# Nanobody design against a JAB1/MPN/MOV34 metalloenzyme domain-containing protein

Target sequence: MRINQQLQVAIREHAEREHPSEACGVLIKTATGREYVPCRNLARTPRDQFTLHHEDLANAEDRGELLAIIHSHPDATPRPSMADRVSCELHEVPWGIVAWPGGDMEWFKPSGYTAPLLGREFSHGLLDCWGACRDWYAREAGLQLPNFERKDLWWEDADGPSLYEDNFKVAGFYQVNEPRRGDMLVFIVPSPGRPCFHPNHAAIYLGNEPALVSEDAPALGGAGPFIYHHMAGRASTRDIYGWSMANRCRLILRHKEYQP

Starting nanobody, numbered sequentially like the target: QVQLVESGGALVQPGGSLRLSCAASGFTLSNSVARWYRQAPGKEREWVAGMNFDTGATSYEDSVKGRFTISRDDARNTVYLQMNSLKPEDTAVYYCNVLNLGSYWGQGTQVTVSS

Structure prediction before any mutation:
Amino acid sequence: MRINQQLQVAIREHAEREHPSEACGVLIKTATGREYVPCRNLARTPRDQFTLHHEDLANAEDRGELLAIIHSHPDATPRPSMADRVSCELHEVPWGIVAWPGGDMEWFKPSGYTAPLLGREFSHGLLDCWGACRDWYAREAGLQLPNFERKDLWWEDADGPSLYEDNFKVAGFYQVNEPRRGDMLVFIVPSPGRPCFHPNHAAIYLGNEPALVSEDAPALGGAGPFIYHHMAGRASTRDIYGWSMANRCRLILRHKEYQP
Amino acid sequence: QVQLVESGGALVQPGGSLRLSCAASGFTLSNSVARWYRQAPGKEREWVAGMNFDTGATSYEDSVKGRFTISRDDARNTVYLQMNSLKPEDTAVYYCNVLNLGSYWGQGTQVTVSS
Repeated sequence: MRINQQLQVAIREHAEREHPSEACGVLIKTATGREYVPCRNLARTPRDQFTLHHEDLANAEDRGELLAIIHSHPDATPRPSMADRVSCELHEVPWGIVAWPGGDMEWFKPSGYTAPLLGREFSHGLLDCWGACRDWYAREAGLQLPNFERKDLWWEDADGPSLYEDNFKVAGFYQVNEPRRGDMLVFIVPSPGRPCFHPNHAAIYLGNEPALVSEDAPALGGAGPFIYHHMAGRASTRDIYGWSMANRCRLILRHKEYQP
Repeated sequence: QVQLVESGGALVQPGGSLRLSCAASGFTLSNSVARWYRQAPGKEREWVAGMNFDTGATSYEDSVKGRFTISRDDARNTVYLQMNSLKPEDTAVYYCNVLNLGSYWGQGTQVTVSS
């Protein structure tokens, strides 16, 4: 995408103002030309992620046609992350990334990108534990589940929503007492020094059959049972489901439409 | 067989105290998250207090902070809600919820604060 120098300056100044947090905004076309509109970043981890403030985005779209979404990478290159590539597909407009400091920019657009199930980089609300489970059901079982709105770190707010508890019935799950392949296991995994009042992690129980059919995956040796999951701060993976994780399990959920 | 049984609800005068109990059977509370909710007549159920037994973290709804205390007795497999300085607006059915290999609810216990 070509942008004039005045727009480049506006984008870079916004990135500088927000550093070391990610700046975000939009490029719109108005009756008088193109305009960069800075937006508030709602992410609870804004050094590593951005979430456009919904009112700022709506107000910008009221003023003009959305041409692109733009955000900054503080102290990093302008290379898109997996989360950036997935979000770009969802928004269906070009994206720009400005590195700050330095000011280098990179542009990309929807290309049909799909993140693999294994090796994902964690991104709150997008490439997270629920997103991994939802994608497993879609790709491995042909079962499309609703996506649910979720705040970053929802489990820290005792009076707030509990993603898994509040939504599992509407998504078509019922509770069971013993896992079988295809069940979703829901956990409480505390972080040192941080509160945890709601389940904050989920995994797919694979039993002794850890293979994936939707993508190439290494054979896993050793005895099961296995899980597929995406834990915060780690890449998505398959793990042995051992006693330590079993002790942290708080719900075992089976989908009414899953056929093993 | 998993069960939660609440007890301790009563009629008390304003300024009084009660201790509610939530006794669990069929599982151990030691790795649970316990919560108290209440529902006044004609109102939606509201969260009151919560405790993560794994970390010991507690949290309270603003209107009950400093008056209510959630606690546990692992030997008796029981969650408590100590309610002090009770007010008429605390009148409600109080429910215990425990999450541990399932989300379980008690049947509730009535608390009435009236002269």

The structures and binding outcomes described here were all predicted by computation, not measured.

## Candidate 1: S59W

Binder S59, in CDR2, rested against target F197 and was changed to tryptophan. The candidate scored below the starting design, which remained the incumbent. No reliable binding pose emerged, possibly because the broad, rigid indole could not fit beside F197.

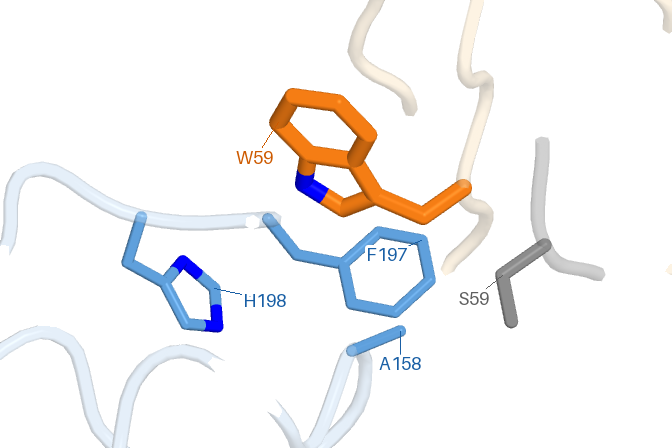
S59W near target A158, F197 and H198, with the old side chain gray, the new one orange and target residues blue. In every panel, a dashed line is a polar contact in that particular model; the text counts only contacts that most of the models share.

## Candidate 2: G50L+N52A

In CDR2, G50 grazed target F197, while N52 hydrogen-bonded to the backbone of target C196. Mutating both gave a score below the incumbent's, and the pair was dropped. The binder's placement became uncertain. Leucine may have crowded F197, and alanine has no side-chain hydrogen-bonding group, but neither mutation was tested alone.

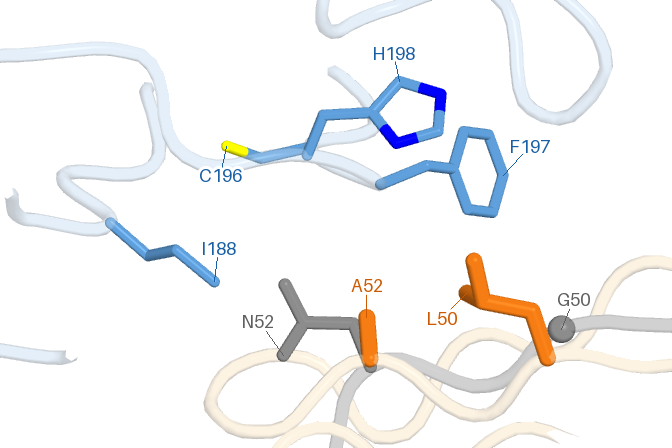
G50L+N52A with target I188, C196, F197 and H198.

## Candidate 3: T58L+N100G

T58 in CDR2 had only marginal contact with target F197, as did N100 in CDR3 with target R250. The candidate scored about level with the incumbent and was not kept. L58 still only brushed F197, and G100 brushed target C249 and R250. Binder D54 gained a salt bridge to target R248, while binder L101 lost its backbone hydrogen bond with R250, changes that may have offset each other.

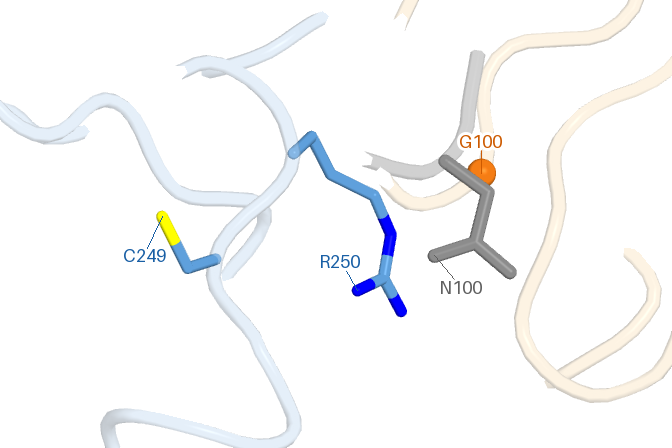
N100G beside target C249 and R250.

## Candidate 4: N31R

N31, in CDR1, hydrogen-bonded through its backbone to target R250. With arginine there, the design scored above the incumbent and replaced it. The backbone bond persisted, but the new side chain lay near the like charge of target R248, normally an unfavorable arrangement. The contacts did not explain the gain.

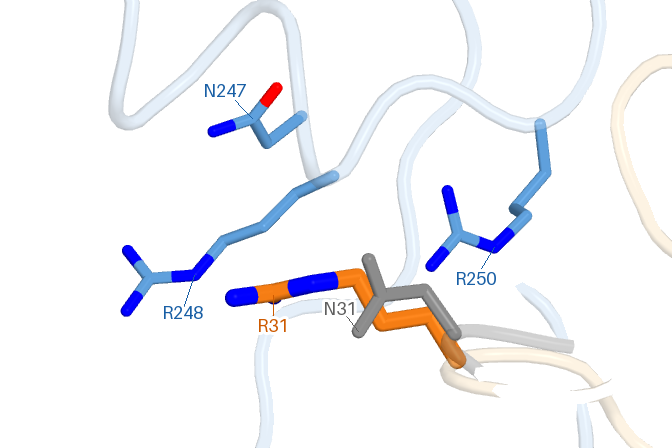
N31R with target N247, R248 and R250.

## Candidate 5: L99V

L99, in CDR3, nestled among target E165, P199, R250 and L251. Shortening it to valine put the candidate below the incumbent, so leucine stayed. V99 retained only the P199 contact, although binder S103 now leaned against E165. In this pose, the shorter side chain apparently left the site underfilled.

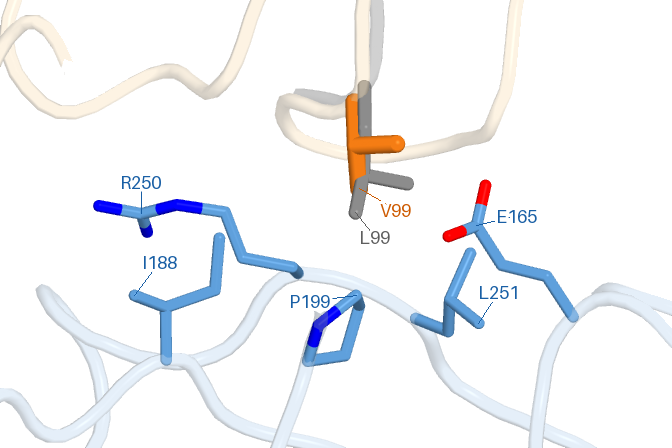
L99V amid target E165, I188, P199, R250 and L251.

## Candidate 6: L101F

L101, in CDR3, lay against target R250 and shared a backbone-to-backbone hydrogen bond with it. The phenylalanine variant scored below the incumbent and was set aside. F101 kept the hydrogen bond but rested on target C249 instead. That exchange alone offered no clear reason for the drop.

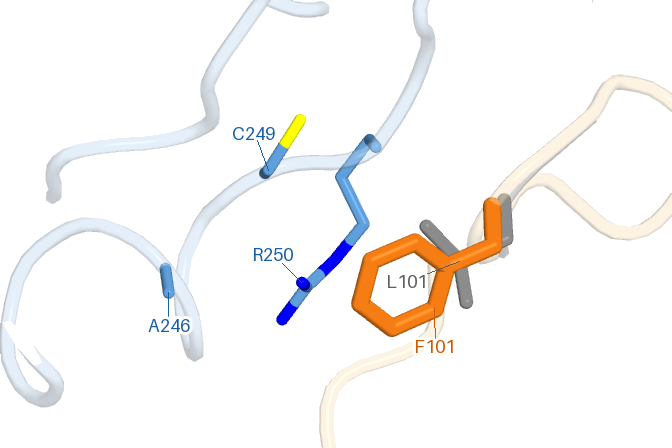
L101F with target A246, C249 and R250.

## Candidate 7: A57M

A57, in CDR2, sat against target F197 and was lengthened to methionine. This candidate scored above the incumbent and took its place, carrying N31R along. M57 contacted target G193, R194 and P195 in place of F197. Its flexible, nonpolar side chain probably covered a stretch of this loop that alanine could not reach.

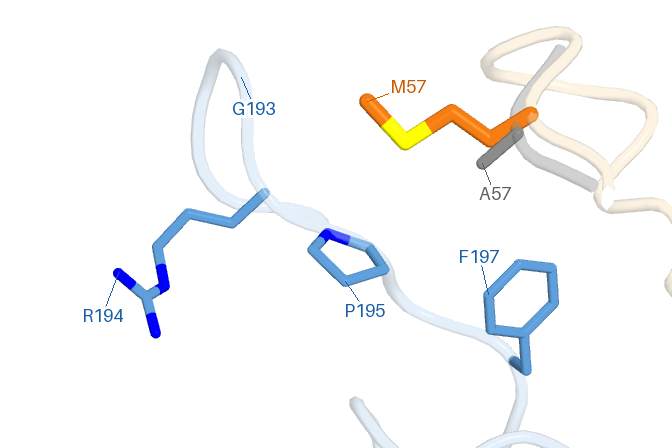
A57M with target G193, R194, P195 and F197.

## Candidate 8: T55Q+T58S

Both mutations fell in CDR2, where T55 lay against target P190 and T58 skimmed target F197. Together they scored above the incumbent, and both were carried forward. Q55 kept the P190 contact, added target P195 and hydrogen-bonded to the backbone of target R194 and C196. S58 remained peripheral, and binder V33 lost contact with target I188. Glutamine's longer reach and amide plausibly suited the loop's exposed backbone, though its contribution was not separated from that of T58S.

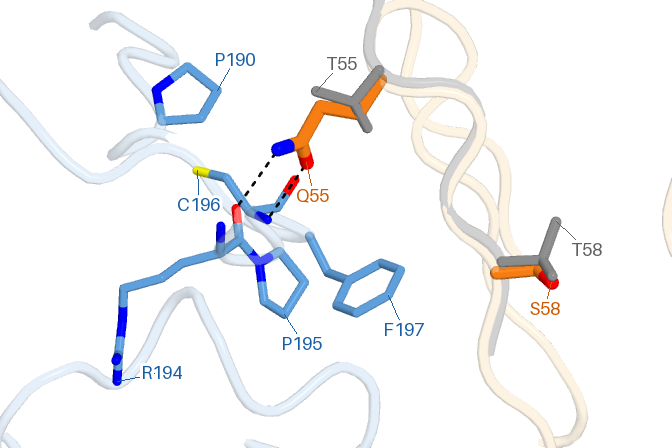
T55Q+T58S with target P190, R194, P195, C196 and F197.

## Candidate 9: V33D

V33, in CDR1, now leaned on target F197. Aspartate at this position scored far below the incumbent and was discarded. The complex could not be modelled with confidence. Burying a carboxylate against an aromatic ring likely cost it favorable contacts with water while removing a nonpolar contact.

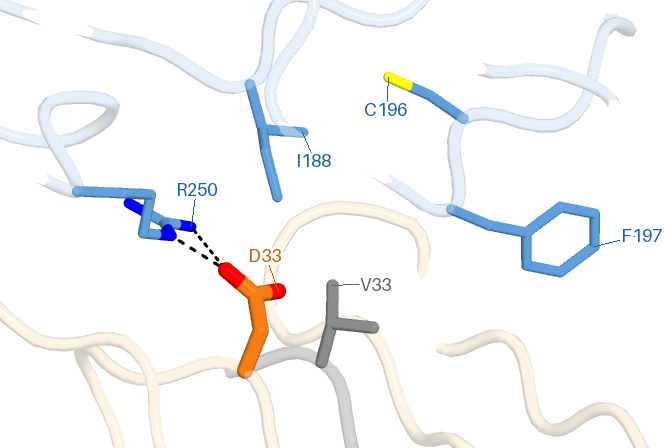
V33D with target I188, C196, F197 and R250.

## Candidate 10: L99V

Valine was tried again at CDR3 position 99, where the current incumbent's leucine still touched target E165, P199, R250 and L251. The two designs scored about the same, and leucine was retained.

This time V99 reached E165, P199, R250 and target I188. Binder V33 regained I188, binder N100 formed a backbone hydrogen bond to target Q175, and binder R31 approached the like-charged target R248. Binder L101 and G102 lost their backbone bonds with R250, and binder S103 lost its hydrogen bond to E165. Fuller contact around valine may explain why it was tolerated in this background.

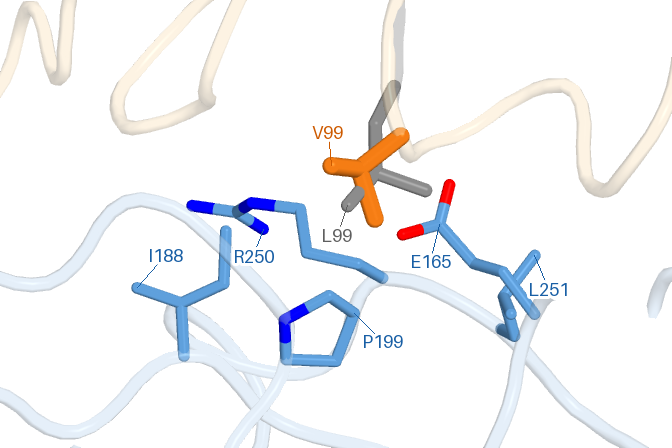
L99V surrounded by target E165, I188, P199, R250 and L251.

## Candidate 11: L101F

Phenylalanine also returned at CDR3 position 101, where leucine lay against target R250 and made backbone hydrogen bonds to it and to target Q175. The score was essentially level with the incumbent's, and the mutation was not adopted. F101 only grazed R250 and target C249, without either hydrogen bond. The contacts did not account for this loss being tolerated.

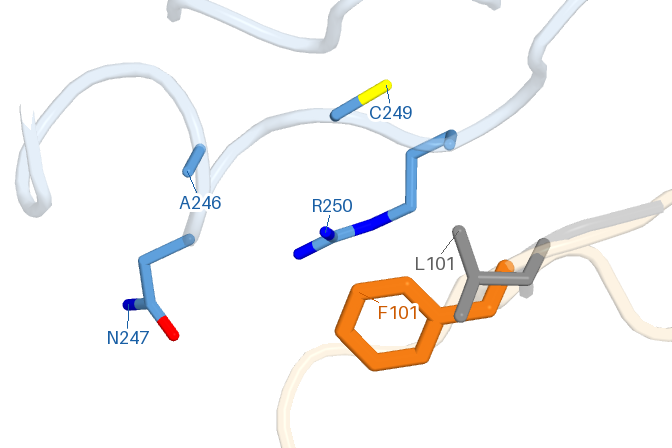
L101F with target A246, N247, C249 and R250.

## Candidate 12: S59R

S59 in CDR2, still against target F197, was changed to arginine. The candidate scored neither clearly above nor below the incumbent, which stood. R59 touched both F197 and target A158, and binder framework residue W47 gained a hydrogen bond to the A158 backbone. Flexibility may have let arginine fit where tryptophan had not, but the added contacts brought no predicted advantage.

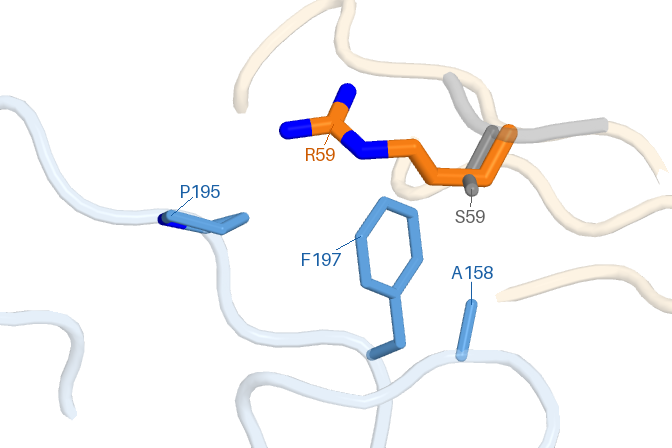
S59R with target A158, P195 and F197.

## Candidate 13: L101Y

Tyrosine replaced CDR3 residue L101, with its side-chain contact to target R250 and its backbone bonds to R250 and target Q175. The result was a near tie with the incumbent, so leucine stayed. Y101 rested on target C249 and kept the R250 backbone bond but not the one to Q175, while binder R31 came near R250's positive charge. As with phenylalanine, an aromatic ring seemed to add nothing useful.

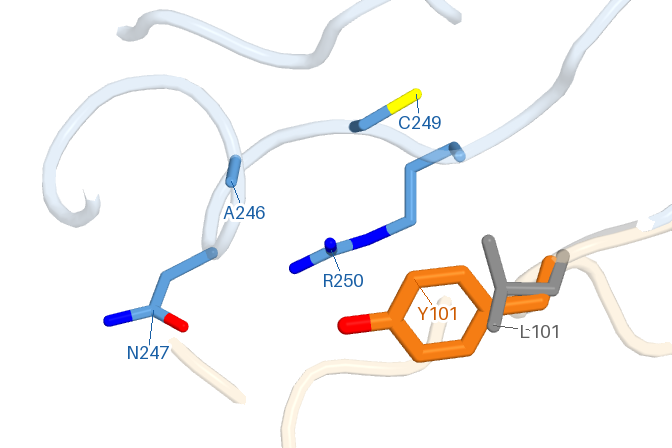
L101Y with target A246, N247, C249 and R250.

## Candidate 14: S58A+L99T

S58, in CDR2, made slight contact with target F197, and L99, in CDR3, sat among target E165, P199, R250 and L251. The double mutant scored below the incumbent and went no further.

A58 stayed marginal. T99 touched and hydrogen-bonded to E165 but gave up leucine's other contacts. Binder V33 regained target I188, and binder S103 formed a backbone hydrogen bond to target Q175. A small polar side chain probably filled the site poorly, echoing the first L99V candidate, although an effect of S58A could not be excluded.

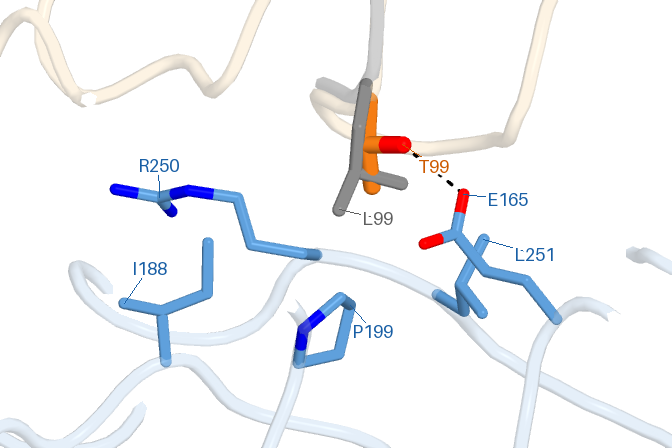
L99T with target E165, I188, P199, R250 and L251.

## Candidate 15: N97G

N97, at the base of CDR3, had no consistent contact with the target. Changing it to glycine left the candidate below the incumbent, and asparagine was kept. G97 made no stable contact either, but binder L101 and G102 lost their backbone bonds with target R250, and binder S103 lost its bond to target E165. Glycine may have loosened the loop. The second L99V candidate had lost the same bonds without penalty, however, perhaps because it gained other contacts.

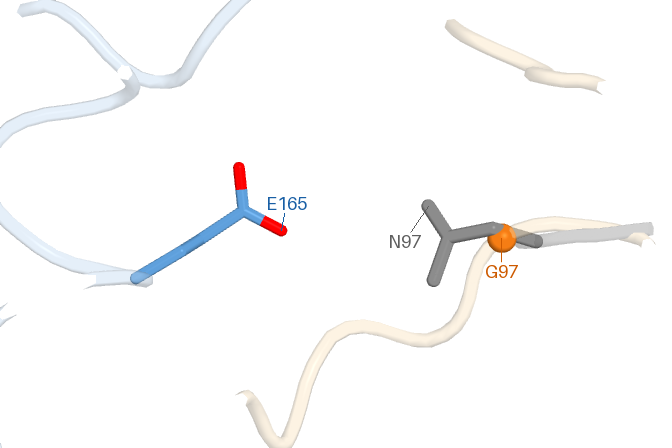
N97G with target E165.

## The final design

The best design overall was candidate 8, carrying N31R+T55Q+A57M+T58S. It scored far above the starting nanobody, and its interface was predicted with moderate confidence.

Final sequence: QVQLVESGGALVQPGGSLRLSCAASGFTLSRSVARWYRQAPGKEREWVAGMNFDQGMSSYEDSVKGRFTISRDDARNTVYLQMNSLKPEDTAVYYCNVLNLGSYWGQGTQVTVSS

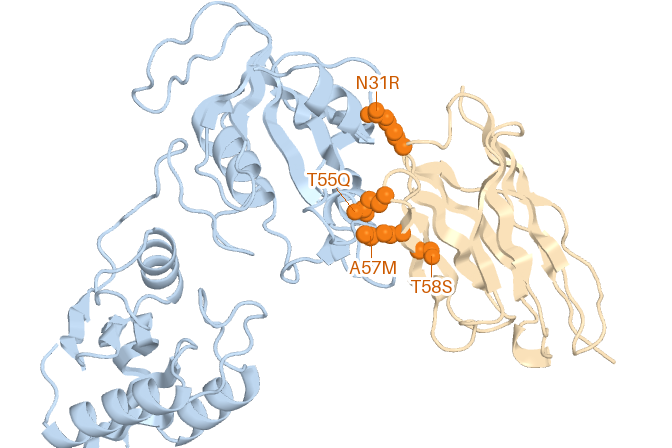
The final complex, with the target pale blue, the binder pale orange and side chains that differ from the start as orange spheres.

## What the predictions favor

Along the target loop from P190 to F197, the predictions favored CDR2 side chains with reach: flexible, nonpolar M57 against R194 and P195, and Q55, introduced with S58, bonding to the backbone. Binder N52 held the backbone of target C196, while nonpolar V33 and small S59 flanked target F197.

Two unmutated binder residues also carried the modelled interface. R35 formed a salt bridge with target E165 and hydrogen bonds to target H198 and the F197 backbone, and W47 covered target A158 and D159.

Around target R250, the preferred arrangement had leucine at binder position 99, bridging to target E165, P199 and L251. Binder R31, L101 and G102 bonded to R250 through their backbones, and binder S103 bonded to E165. Arginine was favored at 31 for unclear reasons.

The predictions argued most strongly against aspartate at binder position 33. They also disfavored tryptophan at 59, glycine at 97, and the pairs G50L+N52A and S58A+L99T. Valine at 99 and aromatic rings at 101 were neutral at best.